The target was a DinB family protein from a Chloroflexota bacterium.

Target sequence: MTPEIETYSKYIRKQIADVHAALKGLSEEQLNQRPDVPGANSGYVIATHVLGNARAWVLGIVCGQPLRRDRPGEFAAAGTYEELGKAACALSGEIDAALAVLDRSTLNDRFMPPQELWGEGEAQEITRREGLAHVLEHASMHLWQIQLTLDLISQG

Starting nanobody, numbered sequentially along its chain: QVQLQESGGGLVQAGGSLRLSCAASGSDIDGFIMDWDRQAPGKQRELVATIGSLGFTKYADSVKGRFTISRDNAKNTVYLQMNSLKPEDTAVYYCNAENVTGSDEPLDYWGQGTQVTVSS

In silico complex, binder last:
């Protein structure tokens, strides 16, 4: 694994761990509670969505593995802190293994991602490097969304 | 396999300060989620502070503004700076390390604890 790809793997896996840890100490009710704001998501939903995005983009879009994404299911999810931990652990291992064999010479190749793995809107031509950067950005934004969500739950 | 050893506890007057240290051995804590928990006699263990592998921090409401968690990965150590101590902070303080990156299931390691006693 090249230093650049190793850095992506390391930081994506750290963000996945931090997203899970941000929910530590909540009761199961709090973990699955939507704030009293229209359209708000529970911490469990947000974390599930972060895992779904990372899986689809790293394994599917960047690494080309055949997989399907149930994005609507991410936003309907509920469960336990321990279930999230197992999912995060499994995904981290899959990400590290997939990036370990990624050919560095393809990082700047432009391609059209599969529409079914793209989030909202029409898929756009990207590079693999841009796909990895998206995962980092996405996970960071949602970590802070979780923090705000928990503040709303604890005040409410 | 990670071993955690807490230190820095002791007896302190209300309003005082203590700094707890948690030294890790057996593995590099870079990539681990580190926590401080506490348990008073007859009570359940409660989460006090969490520090993420990338620096995210989280605090129990009862300690916000008074306690600061930090990590020094080069020294393989986590700290809890405790200011404005109150008698209700009296407890055994435990260090915890969690890793979700290296196995089929999350790994969870605990230290043996250090006593903090806040008088009057």
């Amino acid at each position: 694994m090249t230093p650049e790809i190793e850095t992506y793997s390391k930081y994506i896996r750290k963000q996945i761990a931090d997203v899970h840890a941000a929910l530590k100490g909540l009761s199961e009710e709090q973990l699955n509670q939507r704030p009293d704001v229209p359209g708000a998501n529970s911490g469990y939903v947000i974390a599930t969505h972060v895992l779904g995005n990372a899986r689809a983009w790293v394994l599917g879009i960047v690494c080309g593995q055949p997989l399907r994404r149930d994005r609507p299911g991410e936003f309907a999810a509920a469960g336990t802190y321990e279930e999230l931990g197992k999912a995060a652990c499994a995904l981290s291992g899959e990400i590290d293994a997939a990036l370990a064999v990624l050919d560095r010479s393809t990082l700047n190749d432009r391609f059209m991602p599969p529409q079914e793995l793209w989030g909202e809107g029409e898929a756009q031509e990207i590079t693999r490097r841009e796909g990895l950067a998206h995962v980092l950005e996405h996970a960071s934004m949602h970590l802070w969304q979780i923090q705000l969500t928990l503040d709303l739950i604890s005040q409410g | 396999q990670v071993q955690l050893q807490e230190s820095g506890g002791g007896l302190v007057q209300a309003g005082g300060s203590l700094r707890l240290s948690c030294a890790a051995s057996g593995s590099d804590i870079d990539g681990f989620i580190m926590d401080w928990d506490r348990q008073a006699p007859g009570k359940q263990r409660e989460l006090v502070a969490t520090i993420g592998s990338l620096g995210f921090t989280k605090y129990a409401d009862s300690v916000k503004g008074r306690f600061t968690i930090s990590r020094d990965n080069a020294k393989n150590t986590v700290y809890l700076q405790m200011n404005s101590l109150k008698p209700e902070d009296t407890a055994v303080y435990y260090c915890n390390a969690e890793n979700v990156t290296g196995s089929d299931e999350p790994l969870d390691y605990w230290g043996q604890g250090t006593q903090v006693t806040v008088s009057s």

All structures and effects on binding here are a model's predictions, not measurements.

The first step was S53R+T57Q, in the binder's CDR2 loop. Ser53 hydrogen-bonded to target Asp18 and the backbone of Lys14, while Thr57 grazed target Gln147. Introduced together, the swaps severely impaired predicted binding. The variant could not be placed confidently on the target, so its contacts are unknown. A long, positive arginine may fit poorly beside Lys14, but neither swap was tried alone.

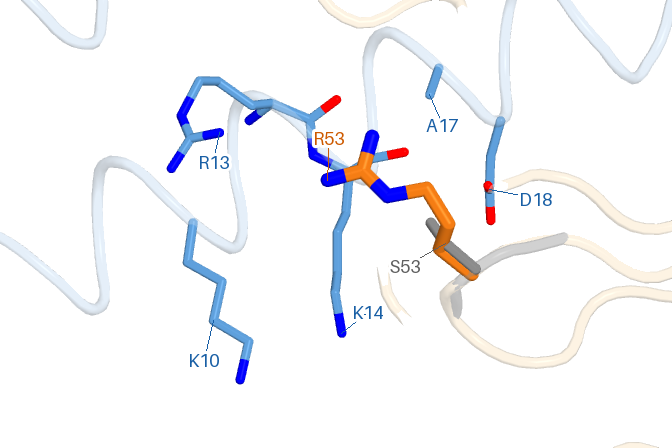
S53R laid onto the earlier design's pose, with the old side chain gray, the new one orange and target Lys10, Arg13, Lys14, Ala17 and Asp18 blue. The close-ups each come from a single predicted structure, whose polar contacts are dashed; the text follows the consensus of the predictions, so the two can differ.

S103A changed a CDR3 serine that only brushed target Cys89. With this swap, the binder likely ranked alongside the baseline, still the starting design. Alanine kept the same light contact, suggesting that the hydroxyl contributed little. The swap was not kept.

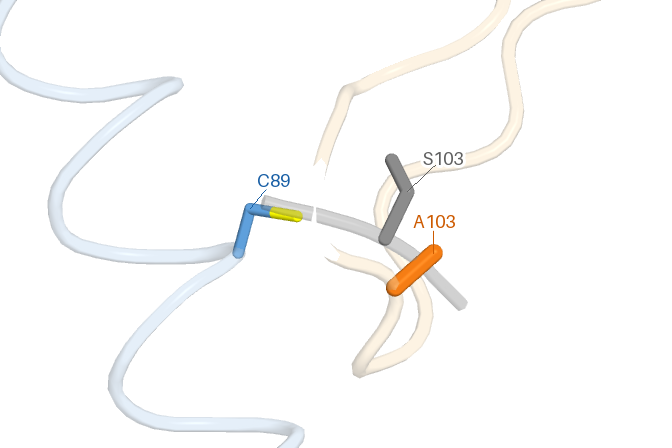
S103A beside target Cys89.

E105Y replaced a CDR3 glutamate at the fringe of target Lys86 and Cys89. The variant showed essentially unchanged predicted binding and was set aside. Tyrosine merely skimmed Cys89, apparently finding nowhere to bury its ring.

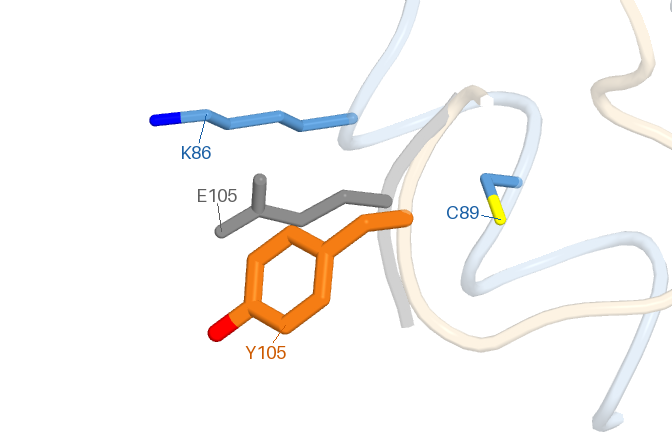
E105Y with target Lys86 and Cys89.

G31V+L54F altered CDR1's Gly31, which grazed target Lys14, and CDR2's Leu54, which nestled against target Tyr11, Lys14 and Gln15. Set against the baseline, its modelled binding was inferior. Phenylalanine kept leucine's partners and valine brushed target Lys10, but binder Asp30 lost its salt bridge to Lys14, and binder Asn96 its hydrogen bond to target Lys24. Either larger residue could have nudged the binder out of place.

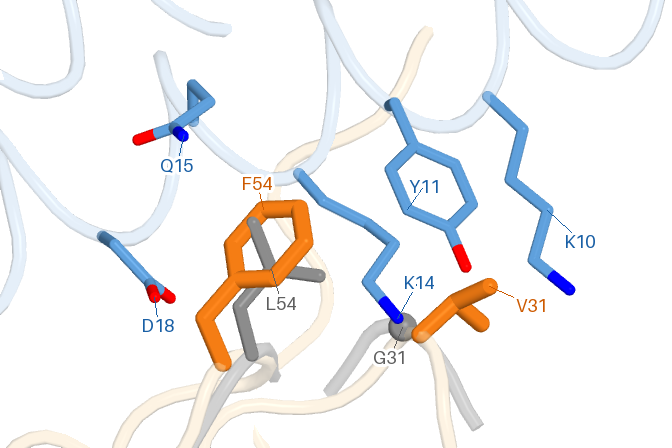
G31V+L54F with target Lys10, Tyr11, Lys14, Gln15 and Asp18.

F56Y added a hydroxyl to a CDR2 ring resting on target Ala21, Ala22 and Leu143. Binding was expected to be stronger than the baseline's, and this variant became the new baseline. Tyrosine retained those nonpolar contacts, leaned on target Asp18 and hydrogen-bonded to Gln147, while binder Glu98 gained a hydrogen bond to target His20. A greasy patch with a polar rim plausibly suits a ring with a polar tip.

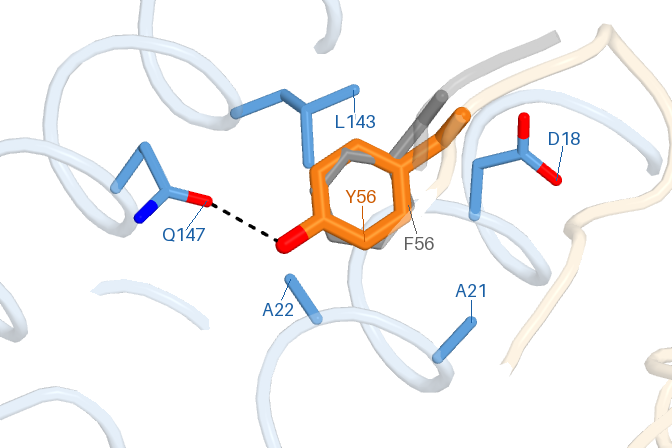
F56Y among target Asp18, Ala21, Ala22, Leu143 and Gln147.

E98Q+D104V removed two negative charges from CDR3. Glu98 formed a salt bridge with target Lys24 and hydrogen bonds with His20 and Tyr81, whereas Asp104 hardly reached target Cys89. In this binder, the pair was predicted to impair binding greatly. Gln98 retained only faint contact with those partners, and Val104 stayed peripheral. The lost charge pairing and hydrogen bonds are the likeliest cause, though the swaps were not separated.

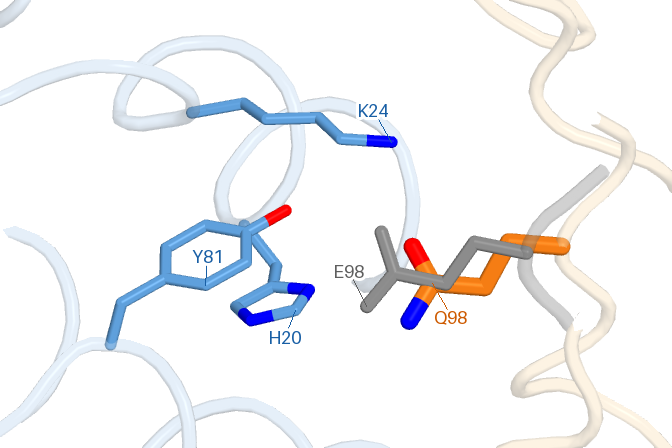
E98Q with target His20, Lys24 and Tyr81.

D104G+D108N also removed two CDR3 charges: Asp104, at the edge of target Cys89, and Asp108, which had no lasting target contact. With these swaps, the binder likely ranked above the baseline, and both were carried forward. Gly104 brushed target Cys89 and Ala90, Asn108 remained unengaged, and binder Val100 settled against target Gly85. These contacts explain little, although a more flexible loop or less negative charge might have helped.

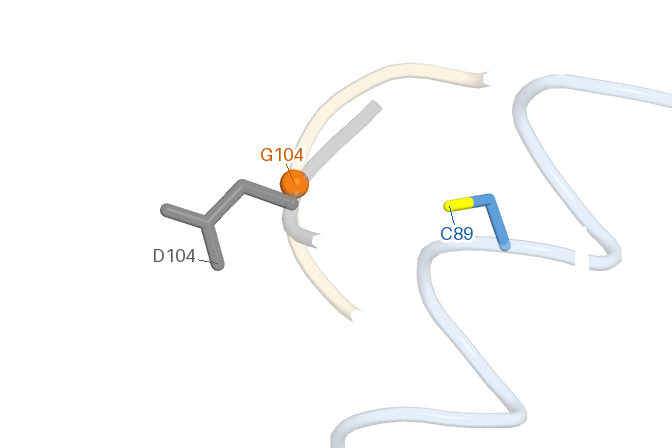
D104G near target Cys89.

L54N put a polar amide in place of the leucine lying against target Tyr11, Lys14 and Gln15. The variant showed far poorer computed binding. Asparagine kept the backbone hydrogen bond to target Asp18 and leaned on that residue, but gave up leucine's packing. Binder Tyr56 also lost contact with target Asp18 and Ala21. Position 54 appears to need a hydrophobic side chain to seat CDR2.

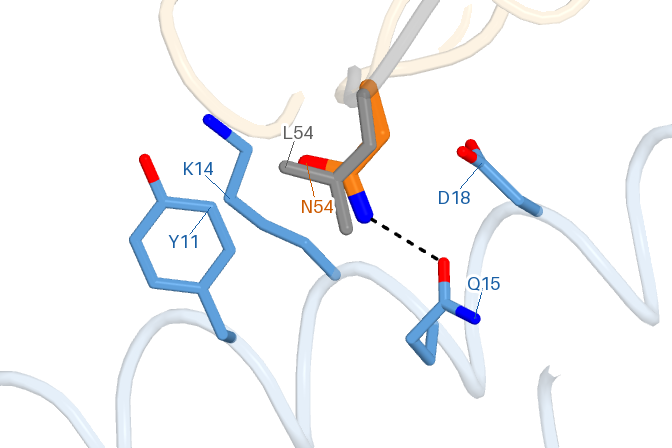
L54N with target Tyr11, Lys14, Gln15 and Asp18.

L54Y+G102Y replaced the same leucine along with CDR3's Gly102, which skimmed target Cys89, Ser92 and Gly93. Compared with the baseline, predicted binding was far inferior. Tyr54 no longer lay against target Lys14, and Tyr102 only grazed target Arg13 and Cys89. Binder Tyr56 slipped off target Leu143, and binder Val100 off target Gly85 and Ala88. Added bulk may have unseated the loops, though this step alone could not say which ring was responsible.

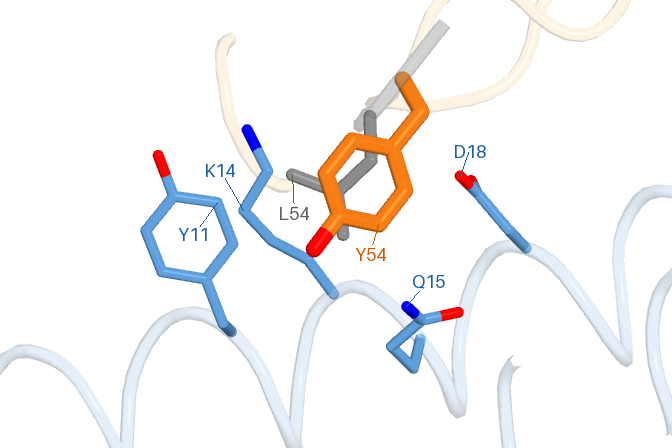
L54Y with target Tyr11, Lys14, Gln15 and Asp18.

G102Y then changed that lightly engaged glycine by itself. Binding was expected to be on par with the baseline's, so glycine stayed. The tyrosine brushed target Cys89, and binder Leu107 gained contact there as binder Pro106 lost its hold. This tolerance points to L54Y as the main problem in the previous pair.

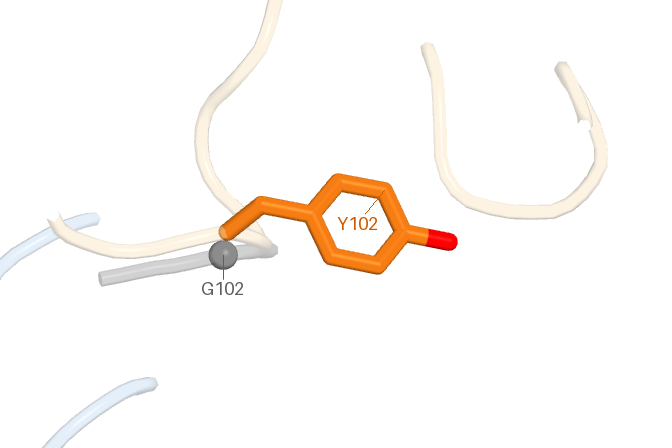
G102Y in close-up, with no target residue near enough to draw.

I33V+G52L shortened CDR1's Ile33, which sat against target Ala17, His20 and Ala21, and enlarged CDR2's Gly52, which just reached target Asp18. Once introduced, the swaps sharply impaired modelled binding. Val33 held only Ala21. Leu52 pressed against target Asp18, Ala21 and Ala22, the very contacts binder Tyr56 lost. Leucine probably displaced that ring, and the shorter valine may have added to the cost.

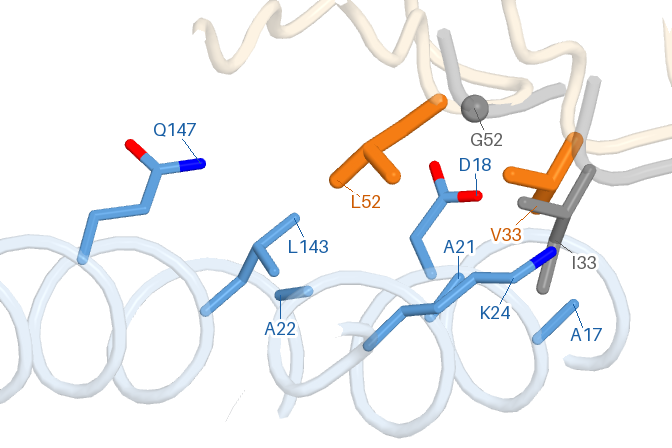
I33V+G52L with target Ala17, Asp18, Ala21, Ala22, Lys24, Leu143 and Gln147.

S53P replaced the CDR2 serine that hydrogen-bonded to target Asp18 and the Lys14 backbone. The variant showed better predicted binding and became the baseline. Proline gave up those hydrogen bonds and fitted against target Lys14 and Ala17. Compact nonpolar packing, perhaps with a stiffer loop, seems to have outweighed the loss. Hydrogen bonds can be worth less than they look, since water also satisfies them in the unbound proteins.

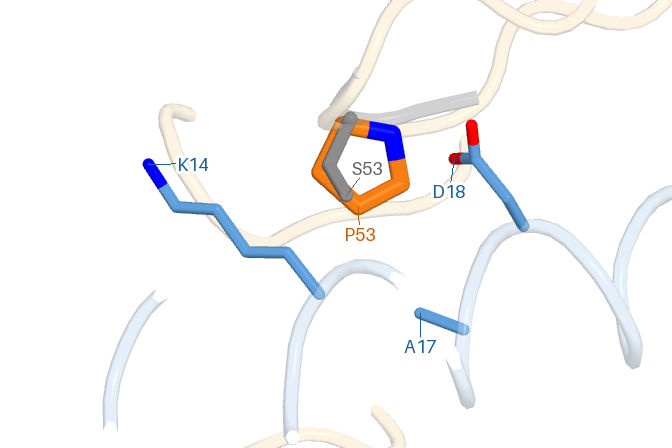
S53P with target Lys14, Ala17 and Asp18.

E98W put a large aromatic in place of the glutamate linking target His20, Lys24 and Tyr81. Set against the baseline, its computed binding was inferior. Tryptophan lay against His20 and hydrogen-bonded to it, but lost the Lys24 salt bridge and the Tyr81 contacts. New backbone hydrogen bonds from binder Thr101 and Gly102 to target Ser92, replacing one from binder Val100, apparently did not compensate.

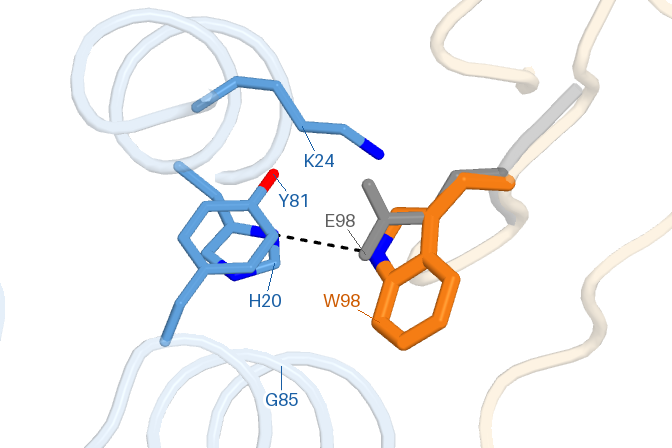
E98W with target His20, Lys24, Tyr81 and Gly85.

G102R changed a glycine whose backbone now hydrogen-bonded to that of target Gly93. With this swap, the binder likely ranked level with the baseline, which was retained. Arginine lost that bond and only grazed target Cys89. Binder Pro106 again let go, while binder Leu107 met target Lys86 and Cys89, suggesting that this stretch of CDR3 can trade contacts at little cost.

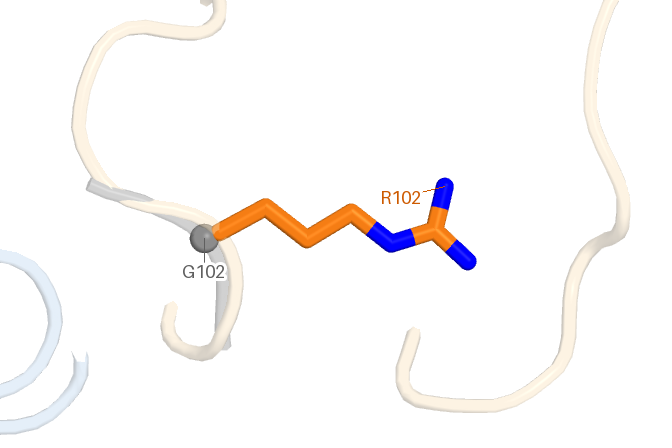
G102R in close-up, with no target residue near enough to draw.

T50A+P106Q replaced CDR2's Thr50, which touched target Ala21, and CDR3's Pro106, which rested on target Gly85, Lys86 and Cys89. Binding was expected to be about equal to the baseline's, and neither swap was kept. Neither new residue made lasting contact, and binder Gly102 lost its bond to target Gly93. The contacts do not explain why these losses cost so little.

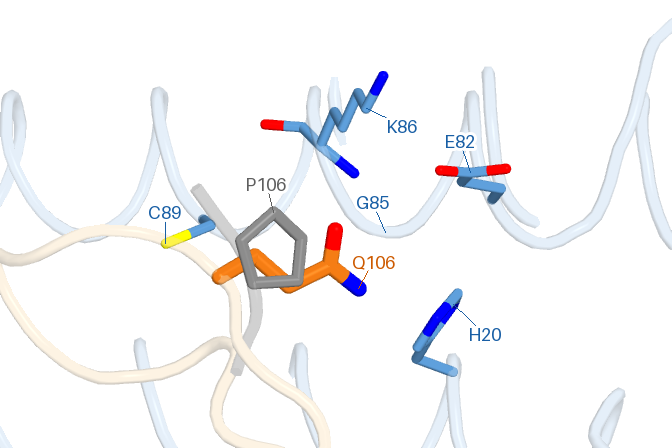
P106Q with target His20, Glu82, Gly85, Lys86 and Cys89.

The best design overall carried S53P+F56Y+D104G+D108N and was predicted, with a confident interface, to bind far better than the starting nanobody.

Final sequence: QVQLQESGGGLVQAGGSLRLSCAASGSDIDGFIMDWDRQAPGKQRELVATIGPLGYTKYADSVKGRFTISRDNAKNTVYLQMNSLKPEDTAVYYCNAENVTGSGEPLNYWGQGTQVTVSS

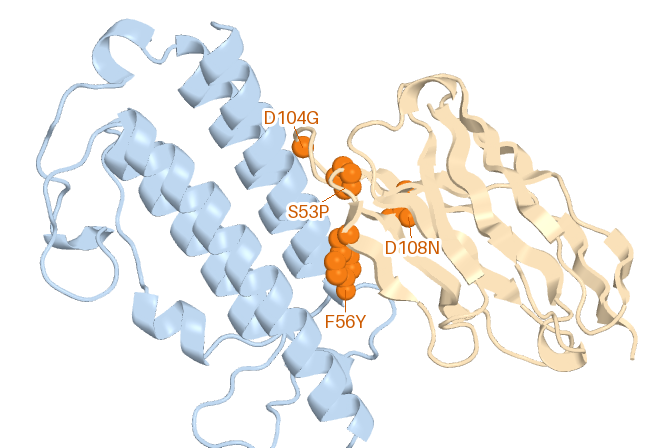
The final complex, with the target pale blue, the binder pale orange and side chains that differ from the start as orange spheres.

The predictions favor a binder whose CDR2 fits closely along the target helix running through Tyr11 to Ala22. On the binder, that means a compact proline at 53, an aliphatic leucine at 54, and a tyrosine at 56 that covers target Ala21, Ala22 and Leu143 while hydrogen-bonding to Gln147. Binder Ile33 and Gly52 are best retained, though they were only changed together.

They also favor glutamate at binder position 98, where it ties together target His20, Lys24 and Tyr81. Binder Asp35 and Asn96 engage the same lysine but were never varied. Further along CDR3, positions 102, 103, 105 and 106 tolerated the swaps tried, while Gly104 and Asn108 helped as a pair.

The changes to avoid, by these predictions, are a polar side chain at binder position 54, probably an aromatic one there too, and the loss of the negative charge at 98. Long side chains at 52 or 53 also look risky, although that evidence comes only from paired swaps.